Student: The target is a glutaredoxin family protein from Glutamicibacter: MSKLVTLYTKPGSCGQCTSTRRSLDGAKIPYQEIVVNPSDKQSIDELKLIAKKLGEPETMPYVMVLDLDTEDTDGWFGYRPDKIDALELEIAGMPGGQE

The starting antibody Fv, numbered sequentially along each chain, is: VH: EVQLVESGGGLVQPGGSLRLSCAASGFTFSDNVMNWVRQAPGKGLEWVGEIESTEYTTTTHYAESVKGRFTISRDDSKNSLYLQMNSLKTEDTAVYYCARDETYEEGDVIYDLGLDPWGQGTTVTVSS VL: DIVMTQTPLSLSVTPGQPASISCKSSQSLDVFPMDKELNWVLQKPGQSPQRLIYEISNRASGVPDRFSGSGSGTDFTLKISRVEAEDVGVYYCMQSLDLTTFGQGTKLEIK

A model of the two together, with the target as the first chain:
């Protein structure tokens, strides 16, 4: 309830994007999807900086999680079912979820 | 025994319409991005478009040469992929293939294996 | 859109001799968000296309080890160490970084 999820994907073949969509939908986590054109150098450079800041690999998709209460942003790159499971618990207010 | 079978090709006049079908078997159709690729007589392969998995979201992308005229759809309950072709031109004359964008999942790691299998193709001829 | 340029467009090889096919992309395929989405496809005479190499260098199931793929950036190569009669057909490179595009194809024939 207090989280806003944005999914950044690329056009064309992206198995990690597909699996991430499937897992978010299965967890009933609503999200907005932004398709990033690989030739959009500004957007790609921004994603590279985010990956570096997070210590994450440069791969698609990027999942951004905005905490609406604290205004903190966090996220990950690639297919991370562990992160999605943890986010599902956190949204539900269950033990093991993160706030 | 993973198999794709195209059908619905034929002769049509310029400006006409035609609907192609692709029947899938031997895999979980709803999990895969599906593609249409065409090959004009004596020419190379040309990607036509793709449709994402319908289990979670349905998004299509098209080559510029067909955008606005062709529509890709799928019916996962019938394991079927479709290509609706409108406002056909002579340069749309080709063999049309469907192909699966195969992914392989090992634990949490996803591999993109490219297009496999391909169907046998169905021939569309656009001529007066 | 990314243009894929193959050379040569035609190749005639004596059986047992090596063959090499070049594929050049109009922009780098090694950059984020790309995970080396360069594939090779073979279309044998009278048949549908079939997967040969995925992710630059990985042989698809059933592909003999005389086939190898390599390259990075904009320059990619398919090599056949010893051409056999069953290798005849048209070879296509294919990128999937930005939608999907194919090279023009290289026709391999036996002398």
């Amino acid at each position: 309830m207090s989280k806003l999820v944005t999914l950044y994907t690329k056009p064309g073949s992206c198995g990690q994007c597909t699996s991430t969509r499937r897992s978010l939908d299965g967890a009933k986590i609503p999200y907005q999807e932004i398709v990033v054109n690989p030739s959009d150098k500004q957007s790609i450079d921004e994603l590279k900086l985010i990956a570096k800041k997070l210590g994450e690999p440069e791969t698609m998709p990027y999942v951004m999680v905005l905490d609406l209460d604290t205004e903190d942003t966090d996220g990950w790159f690639g297919y991370r079912p562990d992160k999605i499971d943890a986010l599902e618990l956190e949204i539900a207010g269950m033990p093991g979820g993160q706030e | 025994e993973v198999q794709l079978v195209e059908s619905g090709g034929g002769l049509v006049q310029p400006g006409g319409s035609l609907r192609l079908s692709c029947a899938a078997s031997g895999f979980t159709f709803s999990d895969n991005v599906m593609n249409w690729v065409r090959q004009a007589p004596g020419k190379g392969l040309e990607w036509v478009g793709e449709i994402e998995s319908t289990e979670y979201t349905t998004t299509t992308h098209y080559a510029e040469s067909v955008k606005g005229r062709f529509t890709i759809s799928r019916d996962d309950s019938k394991n079927s992929l479709y290509l609706q072709m409108n406002s056909l031109k002579t340069e749309d004359t080709a063999v049309y293939y469907c192909a699966r964008d195969e992914t392989y999942e090992e634990g949490d790691v996803i591999y993109d294996l490219g297009l496999d299998p391909w169907g046998q193709g169905t021939t569309v001829t656009v001529s007066s | 859109d990314i243009v894929m340029t193959q050379t040569p467009l035609s190749l005639s090889v004596t059986p047992g001799q090596p063959a090499s096919i070049s594929c050049k992309s109009s922009q780098s395929l090694d950059v984020f968000p790309m995970d080396k989405e360069l594939n090779w496809v073979l279309q044998k005479p009278g048949q549908s296309p079939q997967r040969l190499i995925y992710e630059i260098s990985n042989r698809a199931s059933g592909v003999p080890d005389r086939f190898s793929g390599s390259g990075s950036g904009t320059d990619f190569t398919l090599k056949i160490s010893r051409v056999e009669a069953e290798d005849v057909g048209v070879y296509y490179c294919m990128q999937s970084l930005d939608l999907t595009t194919f090279g023009q194809g290289t026709k391999l024939e036996i002398k």

Tutor: All structures and outcomes here come from prediction, not measurement.

Student: What do heavy-chain Asp108→Gly and light-chain Leu99→Val do?

Tutor: This mutant is predicted to bind more tightly and becomes the running best. Gly108 gives up the aspartate's contact with target Pro81, while Val99, like the leucine, only grazes target Gly12. Nearby, light-chain Ser96 gains a backbone hydrogen bond with target Ser13. That may help, but neither substitution can be credited alone.

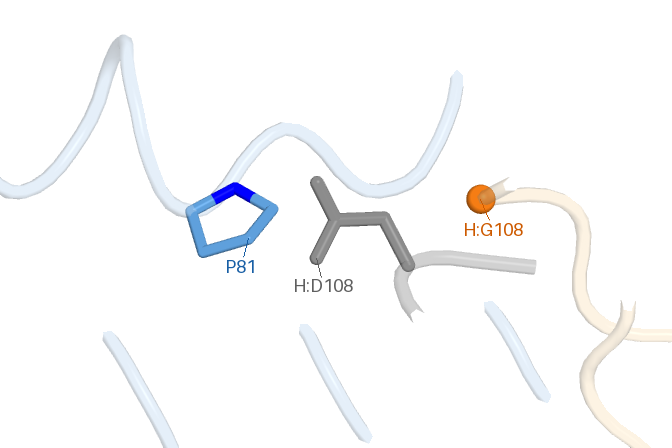
Heavy-chain Asp108→Gly beside target Pro81, with the old side chain gray, the new residue orange and the target blue. Throughout, dashed lines are the polar contacts of just the one model drawn; the text counts only contacts that most of the models share.

Student: And heavy-chain Ile110→Tyr with light-chain Gln27→His?

Tutor: That is a far poorer predicted binder. Ile110 lay against target Gly15, Gln16 and Tyr79, while Gln27 skimmed target Pro38 and Ser39. Tyrosine may be too bulky, but the mutant has no reliable modelled placement to confirm this.

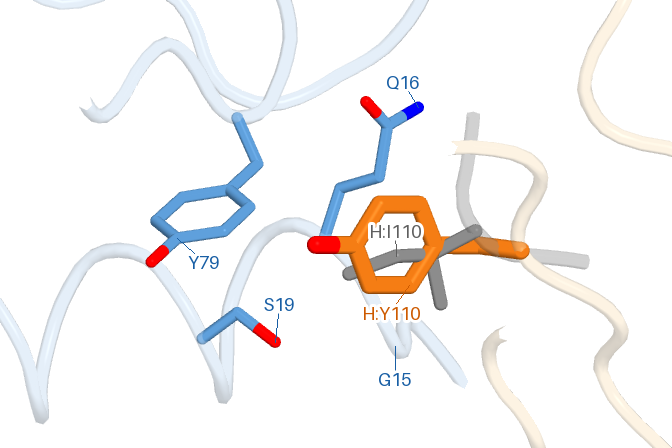
Heavy-chain Ile110→Tyr with target Gly15, Gln16, Ser19 and Tyr79.

Student: What about heavy-chain Glu55→Asn and light-chain Leu97→Glu?

Tutor: Predicted binding is about the same, so neither is kept. Position 55 trades a salt bridge to target Arg22 for contact with target Asp25. Glu97 still rests on target Pro38 and adds a backbone hydrogen bond to target Lys10, so gains and losses may cancel.

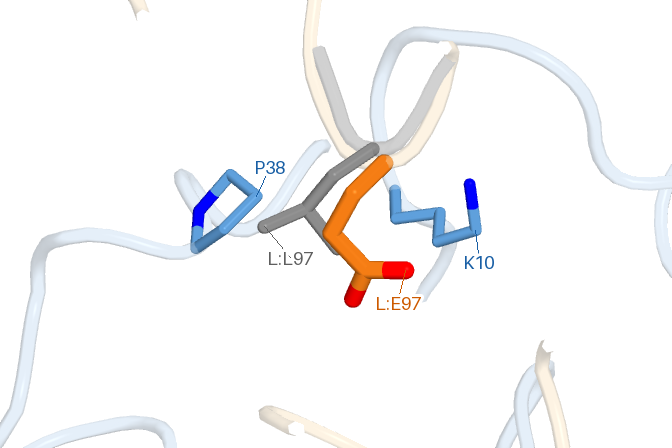
Light-chain Leu97→Glu with target Lys10 and Pro38.

Student: How does heavy-chain Ile110→Leu fare?

Tutor: It is computed to be neutral, and isoleucine stays. Leucine loses target Gly15 but still covers target Gln16 and Tyr79, suggesting that a similarly sized hydrophobic side chain suffices.

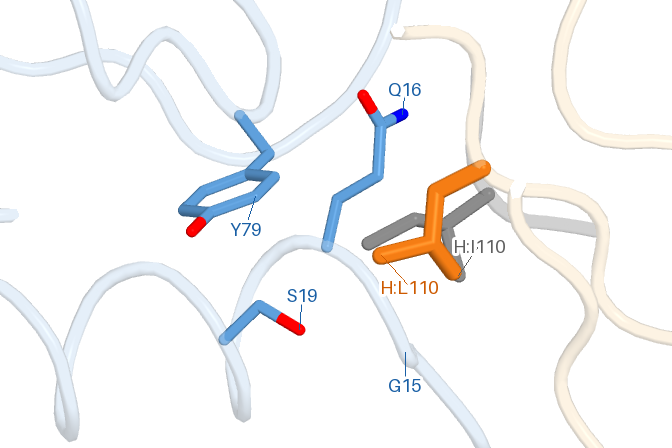
Heavy-chain Ile110→Leu with target Gly15, Gln16, Ser19 and Tyr79.

Student: And heavy-chain Ser30→Thr, in CDR-H1?

Tutor: The mutant is predicted to bind more weakly. Serine only brushed target Arg22, whereas threonine makes a backbone hydrogen bond to it. However, heavy-chain Glu55 now sits near target Asp25, and repulsion between these acids may outweigh the gain.

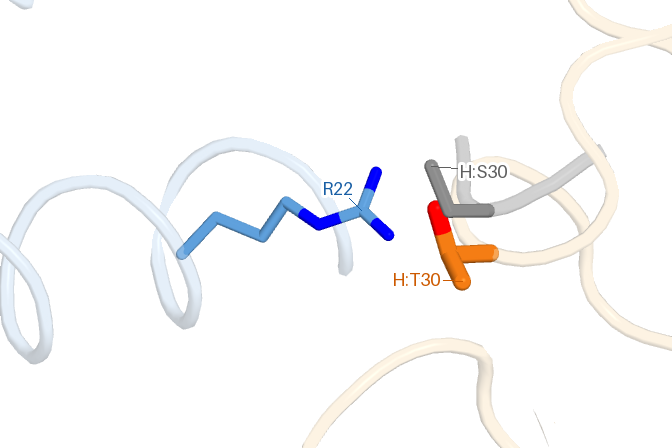
Heavy-chain Ser30→Thr with target Arg22.

Student: What happens with light-chain Glu37→Asp?

Tutor: It gives a better predicted binder, now the running best. Both acids form a salt bridge from CDR-L1 to target Lys10, so the contacts don't explain the gain. Perhaps the shorter aspartate gives up less flexibility to make that bridge.

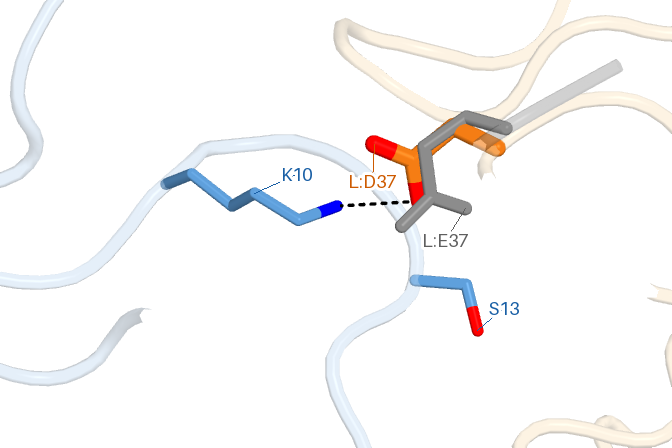
Light-chain Glu37→Asp with target Lys10 and Ser13.

Student: And Glu52→Asp with Asp101→Glu, both heavy-chain?

Tutor: The pair is computed to be favorable and joins the running best. In CDR-H2, Glu52 formed a salt bridge only with target Arg21, while Asp52 also engages Arg22. In CDR-H3, the longer Glu101 keeps the hydrogen bond to target Ser13 and adds packing against it. Either change could be responsible.

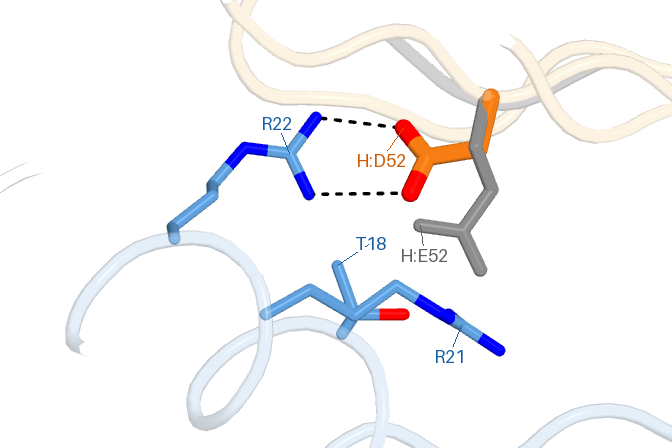
Heavy-chain Glu52→Asp with target Thr18, Arg21 and Arg22.

Student: What of heavy-chain Asp112→Leu with light-chain Thr100→Lys?

Tutor: This is a poorer predicted binder. Leu112 lies along target Ser13, Cys14 and Gly15, but cannot make the aspartate's hydrogen bond to the Gly15 backbone. Lys100 just reaches target Ser13, where threonine had no lasting contact. The lost bond is a plausible cause, though lysine could contribute.

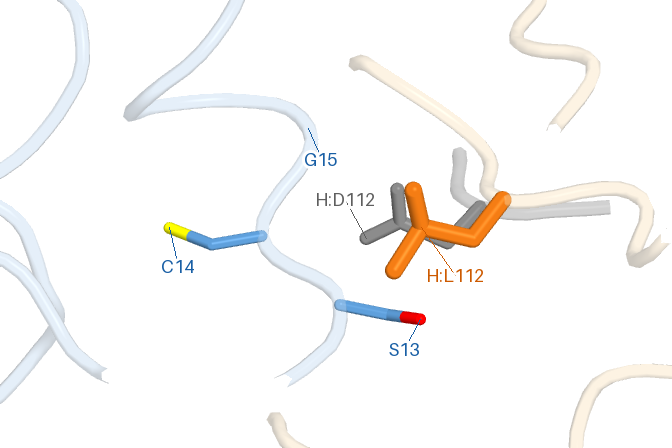
Heavy-chain Asp112→Leu with target Ser13, Cys14 and Gly15.

Student: How about heavy-chain Val109→Thr and light-chain Asp98→Ser?

Tutor: Predicted binding hardly moves, and the running best stands. Neither residue at 109 holds a steady contact, and Ser98 leans on target Pro38 as aspartate did, so that contact apparently needs no charge.

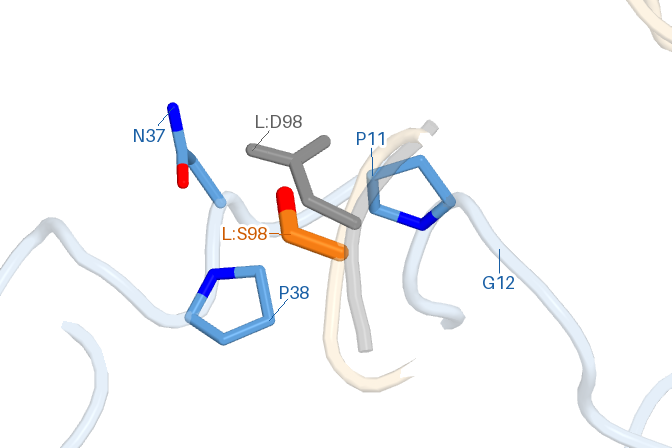
Light-chain Asp98→Ser with target Pro11, Gly12, Asn37 and Pro38.

Student: And heavy-chain Asp112→Leu by itself?

Tutor: It is computed to be unfavorable even without the lysine. Leucine touches target Ser13 and Gly15, but the bond to the Gly15 backbone disappears again, as does one from light-chain Asp35 to the target Met60 backbone. Nonpolar contact seems a poor replacement for a hydrogen-bond acceptor here.

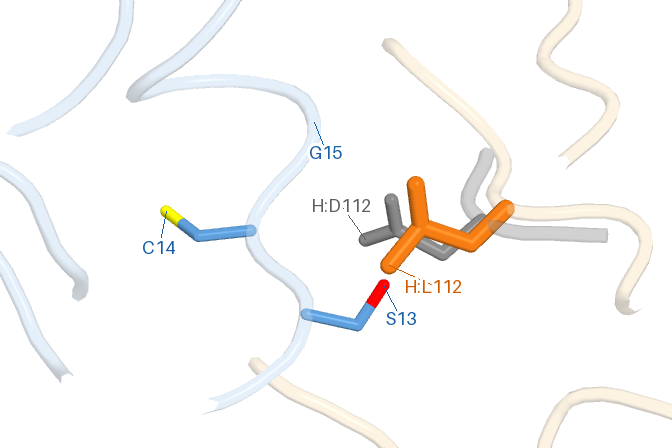
Heavy-chain Asp112→Leu with target Ser13, Cys14 and Gly15.

Student: What do heavy-chain Asp52→Glu and Glu55→Lys do?

Tutor: They leave predicted binding about level and are not kept. Glu52 retains the bridge to target Arg21 and bonds to target Thr18, while heavy-chain Asp31 takes over the bridge to target Arg22, perhaps compensating. Position 55 loses only a glancing contact with target Asp25.

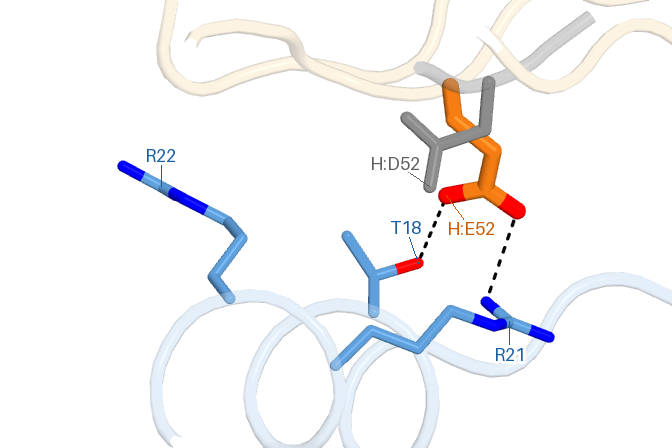
Heavy-chain Asp52→Glu with target Thr18, Arg21 and Arg22.

Student: And heavy-chain Glu55→Lys with heavy-chain Glu101→Arg?

Tutor: This mutant is predicted to bind far more weakly. Arg101 preserves the bond and packing with target Ser13, while Lys55 approaches the like-charged target Lys28. Since Lys55 was tolerated in the previous pair, suspicion falls on Arg101, or on reversing two charges against a surface rich in basic residues.

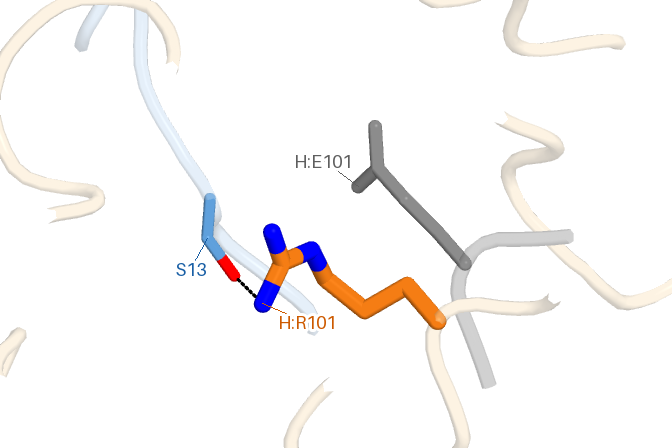
Heavy-chain Glu101→Arg with target Ser13.

Student: What about light-chain Gln27→Trp and Pro33→Asn?

Tutor: The computed effect is neutral, so neither carries forward. Two faint contacts firm up: Trp27 settles against target Ser39, and Asn33 bonds to the target Glu58 backbone. Hydrogen bonds lost elsewhere, to target Ser13, Lys48 and Thr59, may offset that.

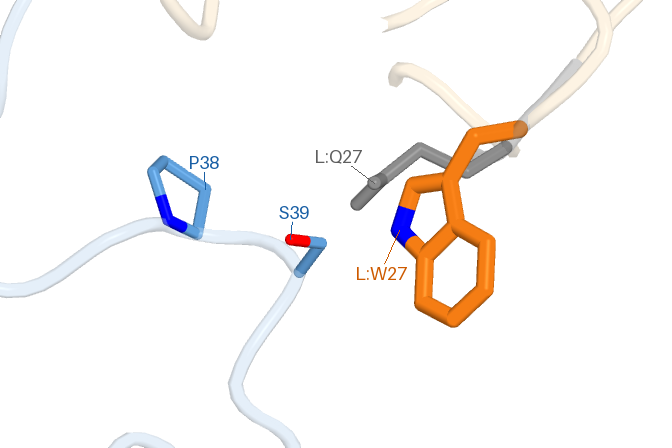
Light-chain Gln27→Trp with target Pro38 and Ser39.

Student: And heavy-chain Ser30→Tyr and Glu55→Tyr?

Tutor: The mutant is predicted to bind about as tightly as the running best, which stays. Tyr30 keeps the backbone bond to target Arg22, lies against that residue and bonds to target Asp25, which position 55 still only grazes. These added contacts bring no evident benefit.

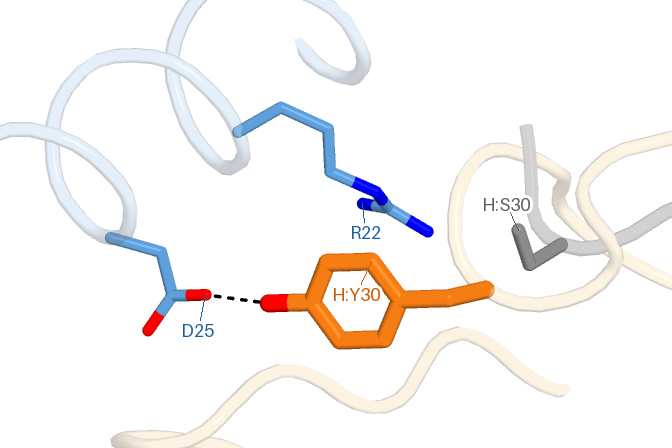
Heavy-chain Ser30→Tyr with target Arg22 and Asp25.

Student: How do heavy-chain Tyr56→Asn and Glu101→Lys fare?

Tutor: They make a poorer predicted binder. The small asparagine loses most of the ring's contact with target Asp25, while Lys101 keeps the contacts with target Ser13. A positive charge at 101 again accompanies a decline, although the lost packing could also explain it.

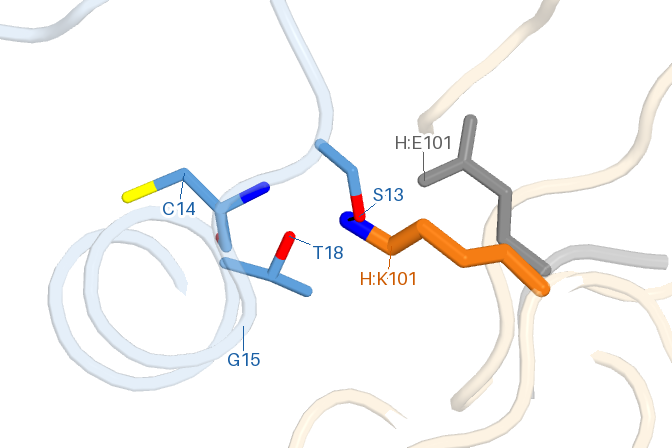
Heavy-chain Glu101→Lys with target Ser13, Cys14, Gly15 and Thr18.

Student: And light-chain Phe32→Asp with light-chain Met34→Ser?

Tutor: That is computed to be strongly unfavorable. Phe32 nestled among target Ile44, Leu47, Lys48, Glu58, Thr59 and Met60. Aspartate retains only Thr59 and Met60, forming hydrogen bonds to them, and Ser34 swaps methionine's packing on target Thr59 for a hydrogen bond. These polar links probably cannot replace the lost hydrophobic burial.

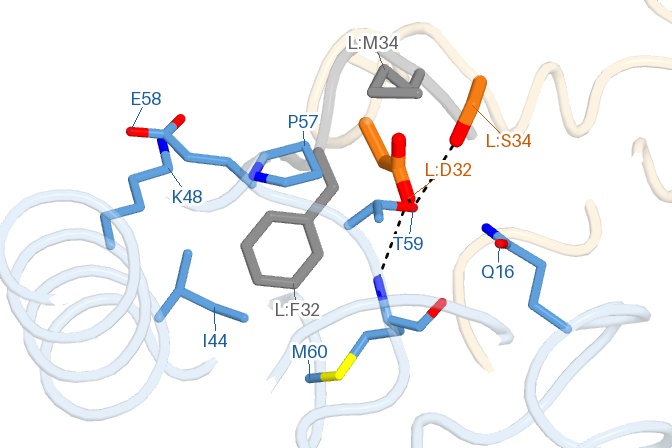
Light-chain Phe32→Asp and Met34→Ser with target Ile44, Lys48, Glu58, Thr59 and Met60.

Student: Which design is best overall?

Tutor: The one carrying heavy-chain Glu52→Asp, Asp101→Glu and Asp108→Gly, with light-chain Glu37→Asp and Leu99→Val. It is a far better predicted binder than the start, though its modelled interface is only moderately confident.

Its sequence is: VH: EVQLVESGGGLVQPGGSLRLSCAASGFTFSDNVMNWVRQAPGKGLEWVGEIDSTEYTTTTHYAESVKGRFTISRDDSKNSLYLQMNSLKTEDTAVYYCAREETYEEGGVIYDLGLDPWGQGTTVTVSS VL: DIVMTQTPLSLSVTPGQPASISCKSSQSLDVFPMDKDLNWVLQKPGQSPQRLIYEISNRASGVPDRFSGSGSGTDFTLKISRVEAEDVGVYYCMQSLDVTTFGQGTKLEIK

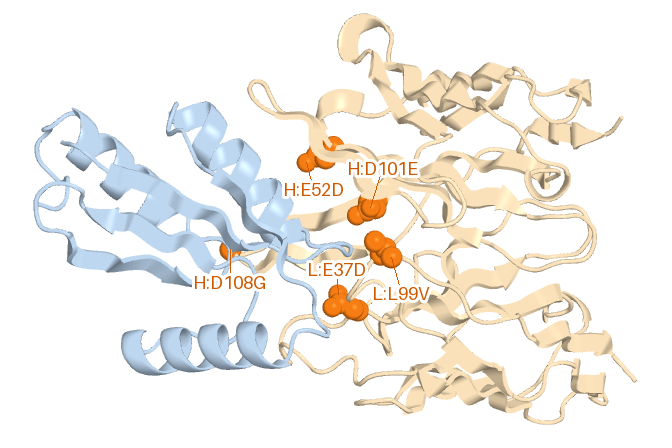
The final complex, with the target pale blue, the binder pale orange and side chains that differ from the start as orange spheres.

Student: So what does this target want from a binder?

Tutor: The predictions favor acids facing its basic residues: aspartate at light-chain 37 for target Lys10, and aspartate or perhaps glutamate at heavy-chain 52 near target Arg21 and Arg22. Along target Ser13 to Gly15, they favor the hydrogen-bonding acids Glu101 and Asp112 of the heavy chain. Hydrophobic contact comes from light-chain Phe32, against target Ile44, Leu47 and Met60, and from isoleucine or leucine at heavy-chain 110, against target Tyr79.

They disfavor leucine at heavy-chain 112 and threonine at heavy-chain 30. Paired substitutions also warn, less conclusively, against a basic residue at heavy-chain 101, tyrosine at heavy-chain 110, and small polar residues at light-chain 32 and 34. Extra aromatic rings at the edges of the interface bring no clear predicted gain.